The most distinctive residue of this site is a lysine set in a turn between two methionines, the point where biotin is attached. It belongs to the biotinyl-binding domain of rat mitochondrial methylcrotonoyl-CoA carboxylase subunit alpha, the target for an 89-residue helical minibinder.

Target sequence: SIEVGIPVPKYLSPVSAEGTQGGTIAPMTGTIEKVFVKAGDRVKAGDALMVMIAMKMEHTIKAPKDGRIKKVFFSEGAQANRHAPLVEFE

Starting binder: SYYWEYYQYYKRNPRYSKAYYFIEDIKNRIMRILDDFFKDLYMRAKREGRSRRFLEFIMEMYYRAQDIVLDILYNILDFLVYLIDRLLQ

That lysine is target Lys56, and its neighbor Met55 lies against the binder's second and third helices. The third helix also meets target Thr29 and the Asn81–His83 loop, while the first reaches target Phe73, Phe74 and the N-terminal stretch around Lys10. All structures here are predictions, and every outcome is inferred from them rather than measured. Each step alters the best design so far, called the parent.

## Step 1: Position 4

Trp4Tyr leaves predicted binding about the same and is not kept. The tryptophan, on the first helix, covers target Phe73, Phe74, Ala84 and Pro85. Tyrosine retains Phe74 and Pro85 in a shifted pose, so a smaller aromatic ring seems sufficient for this hydrophobic patch.

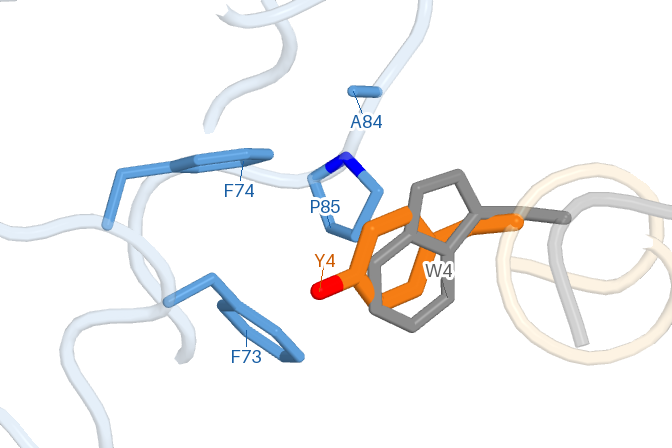
Trp4Tyr, with the old binder laid onto the new pose, showing the old side chain in gray, the new in orange, and target Phe73, Phe74, Ala84 and Pro85 in blue. These views use one predicted model apiece and draw its polar contacts as dashes; a bond that most other predictions lack is treated as absent in the text.

## Step 2: Position 63

Tyr63Met is predicted to bind better and becomes the parent. On the third helix, tyrosine touches target Met28 and Arg82, whereas methionine touches only Arg82. Elsewhere, binder Lys27 gains a hydrogen bond to target Gln79. A flexible aliphatic chain may fit beside the arginine more easily than a broad ring.

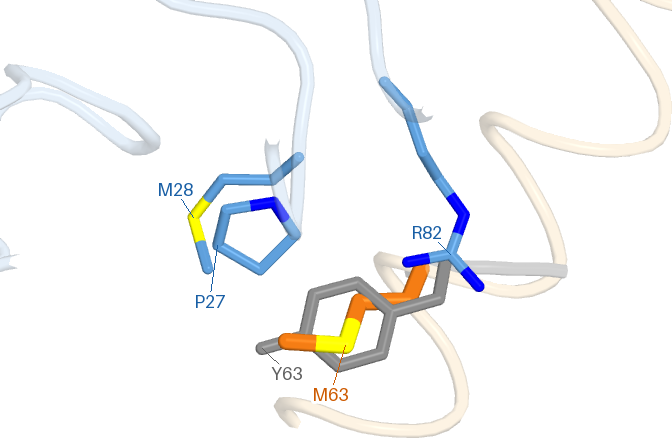
Tyr63Met beside target Pro27, Met28 and Arg82.

## Step 3: Positions 5, 7 and 85

Glu5Tyr+Tyr7Glu+Asp85Leu is computed to be neutral, so the parent stands. Position 5 moves from target Ile6 to Val15 and Thr20, and position 7 switches its hydrogen bond from target Lys10 to Asn81. Leu85 gives up the aspartate's hydrogen bond to target Tyr11 and leans on Lys10. Gains and losses may simply cancel.

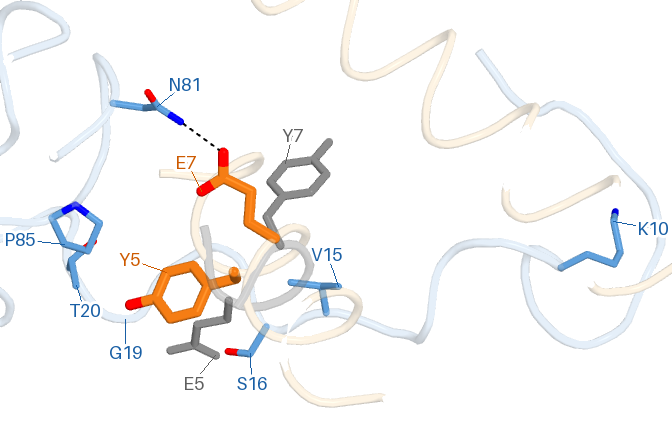
Glu5Tyr+Tyr7Glu among target Lys10, Val15, Thr20 and Asn81.

## Step 4: Position 36

Asp36Val makes no appreciable difference to predicted binding and is set aside. The aspartate, on the second helix, forms a salt bridge with target Lys56, while valine finds no lasting partner. That bridge appears dispensable, as ion pairs competing with water often are.

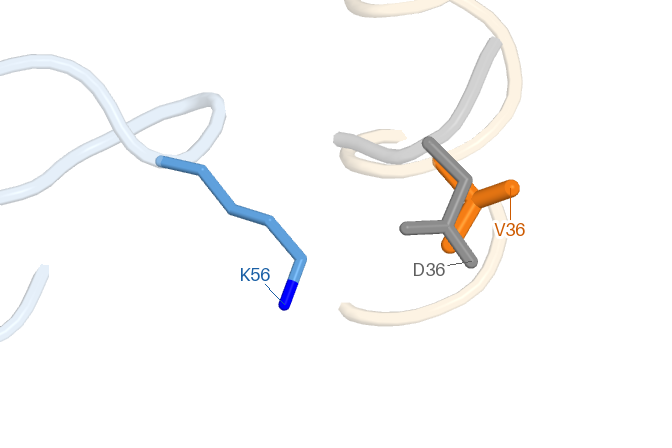
Asp36Val with target Lys56.

## Step 5: Positions 5 and 67

Glu5Val+Asp67Tyr is predicted to bind far worse and is dropped. In the parent, Glu5 touches target Ile6, and Asp67 on the third helix makes a salt bridge to target Arg82 and a hydrogen bond to His83. The variant cannot be placed reliably, so its contacts are unknown. Replacing a well-paired carboxylate with a bulky neutral ring is the likelier cause, though the changes are not separated.

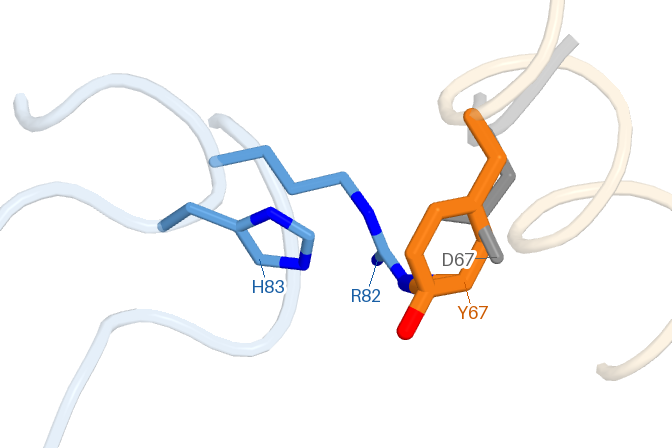
Asp67Tyr with target Arg82 and His83.

## Step 6: Positions 1, 7 and 9

Ser1Val+Tyr7Val+Tyr9Trp is computed to be unfavorable, and the parent stays. Val1 finds new contacts with target Phe73 and Pro85, while Val7 rests on target Tyr11 and cannot make the old hydrogen bond to Lys10. Tyr9 lies along target Pro7–Pro9 and bonds to the Pro7 backbone, but Trp9 reaches only Ile6. The lost hydrogen bonds may matter, although the pose also moves.

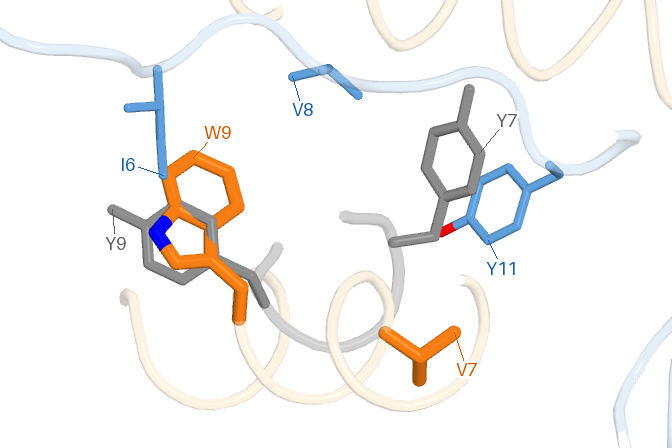
Tyr7Val+Tyr9Trp near target Ile6, Val8 and Tyr11, with the old binder laid onto the new pose.

## Step 7: Positions 25 and 63

Asp25Arg+Met63Leu is predicted to bind slightly more tightly, and both changes are carried forward. Leu63 keeps the contact with target Arg82 and adds Met28, a natural partner for a branched hydrophobic chain. Position 25, on the second helix, has no persistent target contact in either form. Leucine offers the more visible explanation, but the charge reversal could contribute.

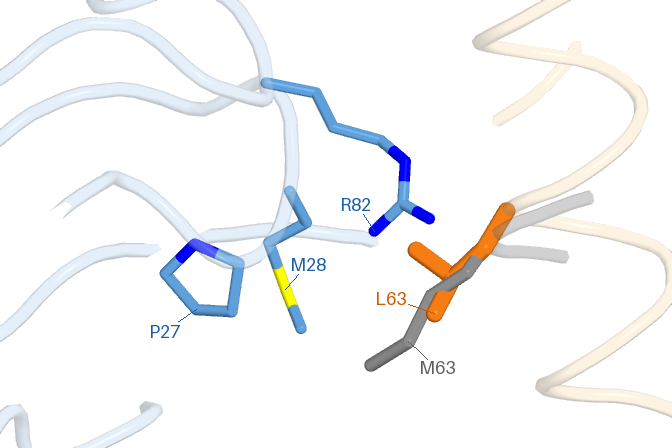
Met63Leu beside target Pro27, Met28 and Arg82.

## Step 8: Positions 31 and 82

With Met31Lys+Tyr82Glu, the design is predicted to bind far more weakly and is discarded. Met31, on the second helix, rests against target Thr29, and lysine extends to Gly30 and Gln79 as well. On the third helix, Glu82 loses the tyrosine's contact with target Tyr11, and the binder repositions. Either an unpaired charge in the interface or the lost aromatic contact could be responsible.

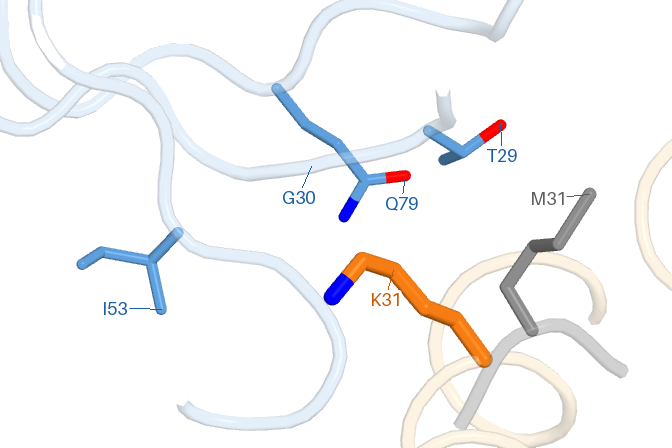
Met31Lys among target Thr29, Gly30, Ile53 and Gln79.

## Step 9: Positions 39 and 63

Lys39Tyr+Leu63Met is predicted to bind about as well as the parent, which is retained. Tyr39, on the second helix, adds target Met57 to the lysine's contacts with Met55 and Lys56. Met63 touches target Met28 and Arg82, just as leucine does. Wider coverage of the turn brings no net benefit in this pairing.

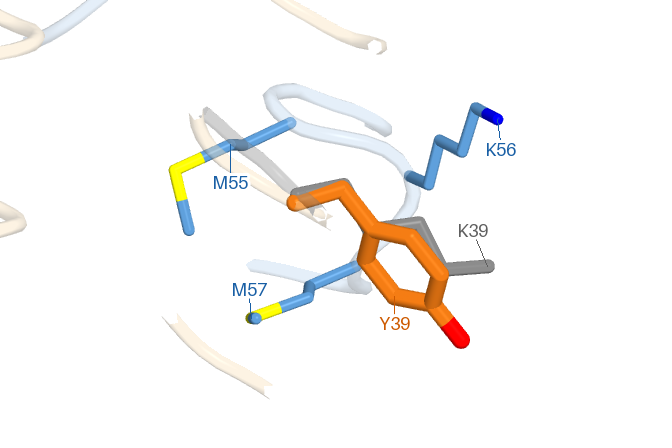
Lys39Tyr beside target Met55, Lys56 and Met57.

## Step 10: Position 67

Asp67Ser is predicted to bind worse and is not adopted. Serine can hydrogen-bond to target Arg82, but the salt bridge and the bond to His83 disappear. This isolated change suggests that a small polar group cannot replace the carboxylate, consistent with the tyrosine variant in step 5.

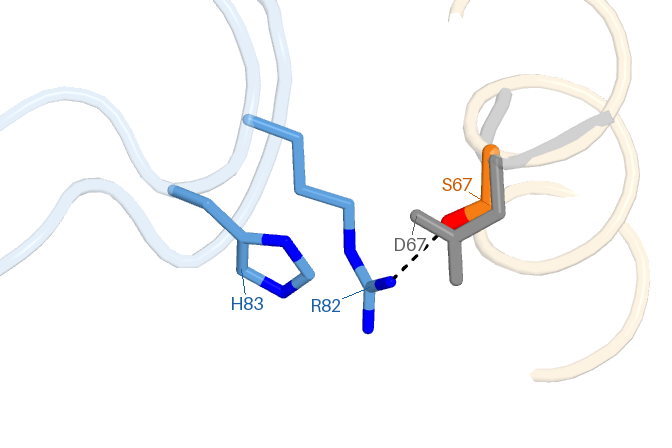
Asp67Ser with target Arg82 and His83.

## Step 11: Position 43

Met43Phe has little computed effect, leaving the parent in place. Both side chains reach from the second helix to target Met57, so this spot seems to accept either hydrophobic shape. Binder Asp36 loses its bridge to target Lys56, again without an evident penalty.

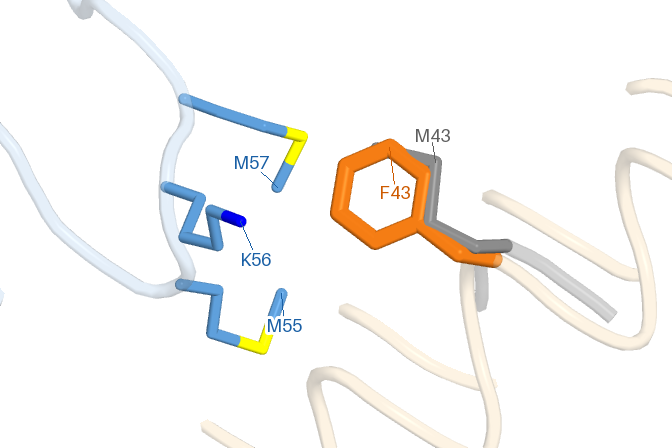
Met43Phe near target Met55, Lys56 and Met57.

## Step 12: Positions 4 and 31

For Trp4Tyr+Met31Asn, predicted binding is essentially unchanged, and neither change is kept. Despite a shifted pose, Tyr4 preserves the contacts with target Phe73, Ala84 and Pro85, and Asn31 stays on target Thr29. Position 31 apparently tolerates a polar residue, so any harm from lysine in step 8 more likely reflects charge or length.

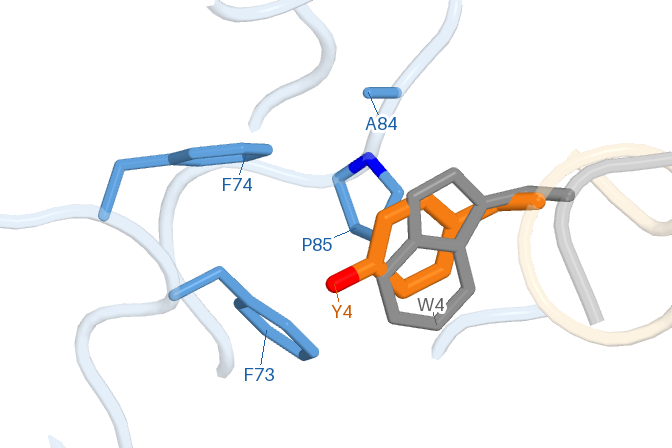
Trp4Tyr near target Phe73, Phe74, Ala84 and Pro85, with the old binder laid onto the new pose.

## Step 13: Positions 16, 39 and 79

Tyr16His+Lys39Tyr+Phe79Tyr is computed to be unfavorable and goes no further. His16, early in the second helix, loses the tyrosine's contact with target Pro9, and the pose moves. Tyr39 again spans target Met55–Met57, while position 79 on the third helix stays off the interface. Since Lys39Tyr is tolerated in step 9, suspicion falls on the other changes, without singling out either.

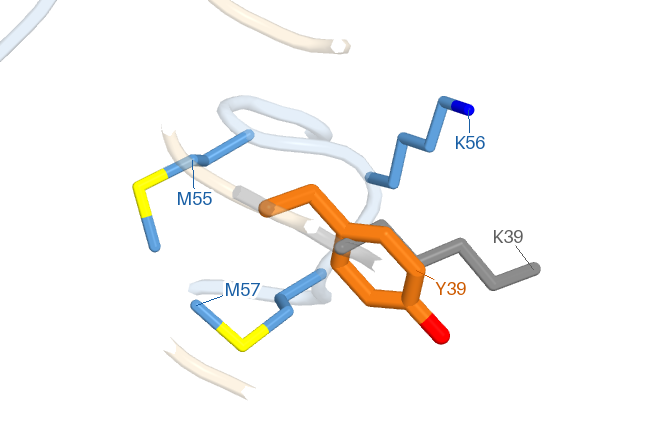
Lys39Tyr with target Met55, Lys56 and Met57.

## Step 14: Position 70

Leu70Phe is predicted to bind far worse, so leucine stays. Both residues sit on the third helix against target Asn81, and that contact alone does not explain the loss. Farther away, binder Tyr6 lets go of target Pro9 and Lys10. The rigid ring may be too bulky where binder Lys27 and Tyr74 also converge on the asparagine.

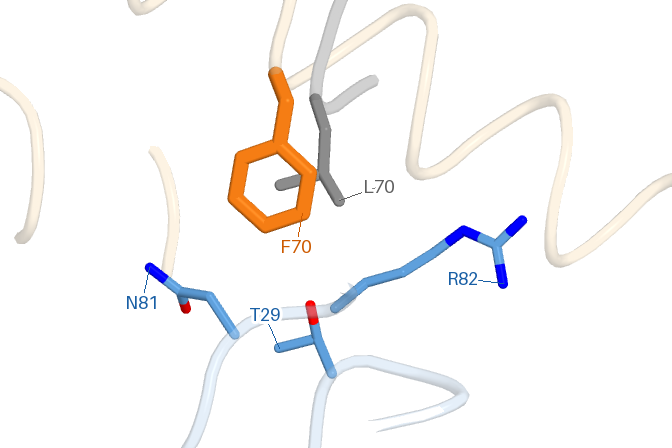
Leu70Phe among target Thr29, Asn81 and Arg82.

## Step 15: Positions 9, 39 and 50

Tyr9Glu+Lys39Gly+Arg50Phe is computed to be favorable and becomes the parent. Glu9 abandons the tyrosine's contacts along target Ile6–Pro9. Gly39 only grazes target Met55, where lysine lies against both Met55 and Lys56. Position 50, in a binder loop, has no stable target contact before or after.

These local losses do not explain the gain. The pose shifts, however, and binder Tyr3 picks up target Tyr11, Leu12 and Ser13, so the changes together may allow a better overall fit.

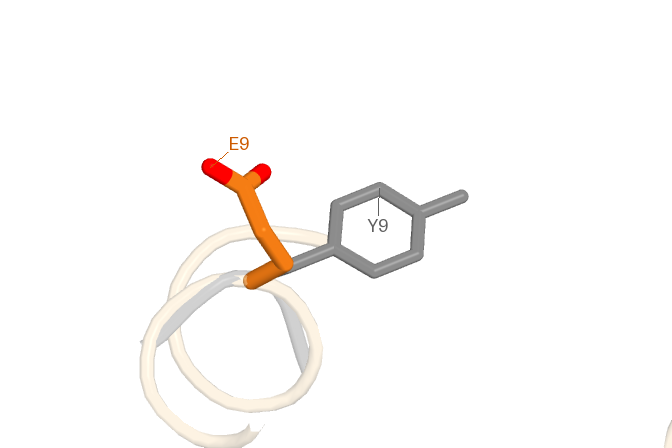
Tyr9Glu, with the old binder laid onto the new pose and no target residue close enough to draw.

## Step 16: Position 35

Asp35Ser is predicted to bind more weakly and is not kept. The aspartate, on the second helix, lies against target Met55 and hydrogen-bonds to its backbone. Serine keeps the bond but loses the packing, and in the altered pose binder Tyr3 leaves target Lys10–Leu12. The hydrogen bond alone seems insufficient without the aspartate's size or charge.

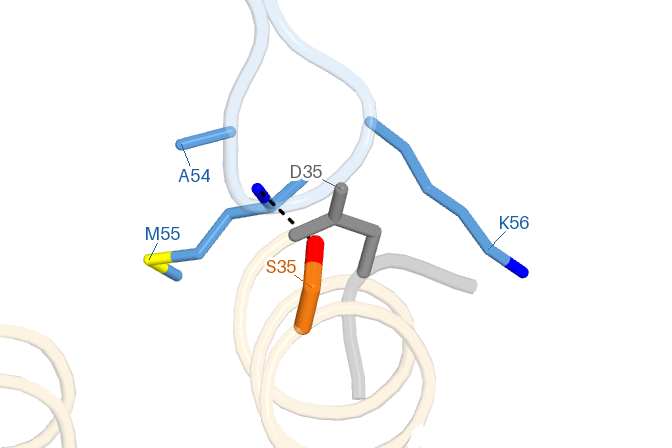
Asp35Ser beside target Ala54, Met55 and Lys56.

## The resulting design

The best design comes from step 15 and is predicted to bind far better than the start, with a confidently modelled interface. Its net changes are Tyr9Glu+Asp25Arg+Lys39Gly+Arg50Phe+Tyr63Leu.

Final binder: SYYWEYYQEYKRNPRYSKAYYFIERIKNRIMRILDDFFGDLYMRAKREGFSRRFLEFIMEMYLRAQDIVLDILYNILDFLVYLIDRLLQ

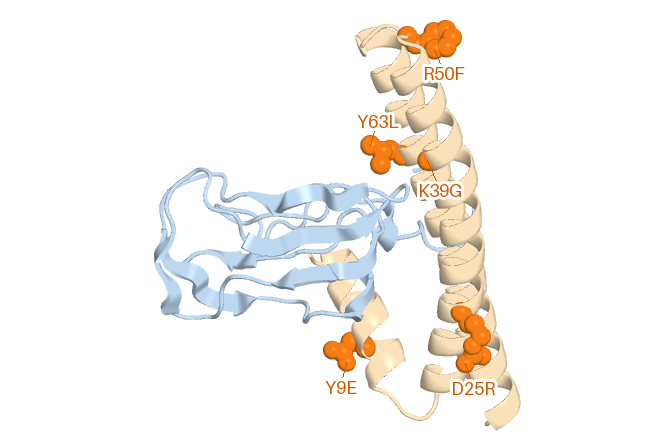
The final complex, with the target pale blue, the binder pale orange and side chains that differ from the start as orange spheres.

## What this target wants

The predictions are clearest around the target's Asn81–His83 loop. They favor aspartate at binder position 67 to pair with target Arg82 and His83, leucine at 70, and an aliphatic leucine or methionine at 63. Binder Lys27 and Tyr74 hydrogen-bond to target Asn81, and binder Gln66 to the target's Thr29 backbone, though these positions are untested.

At target Met55, the predictions favor keeping binder Asp35, with Tyr42, Met59 and Tyr62 providing hydrophobic surroundings in the model. On the first helix, Tyr3 lies along target Pro9–Ser13, and either tryptophan or tyrosine at position 4 suits the phenylalanine patch. Binder positions 36, 39 and 43 appear forgiving.

The predictions disfavor serine at binder position 35, loss of the carboxylate at 67, phenylalanine at 70, tyrosine at 63 and, less certainly, lysine at 31. Overall, they favor matching size and charge at the key positions over simply adding contacts.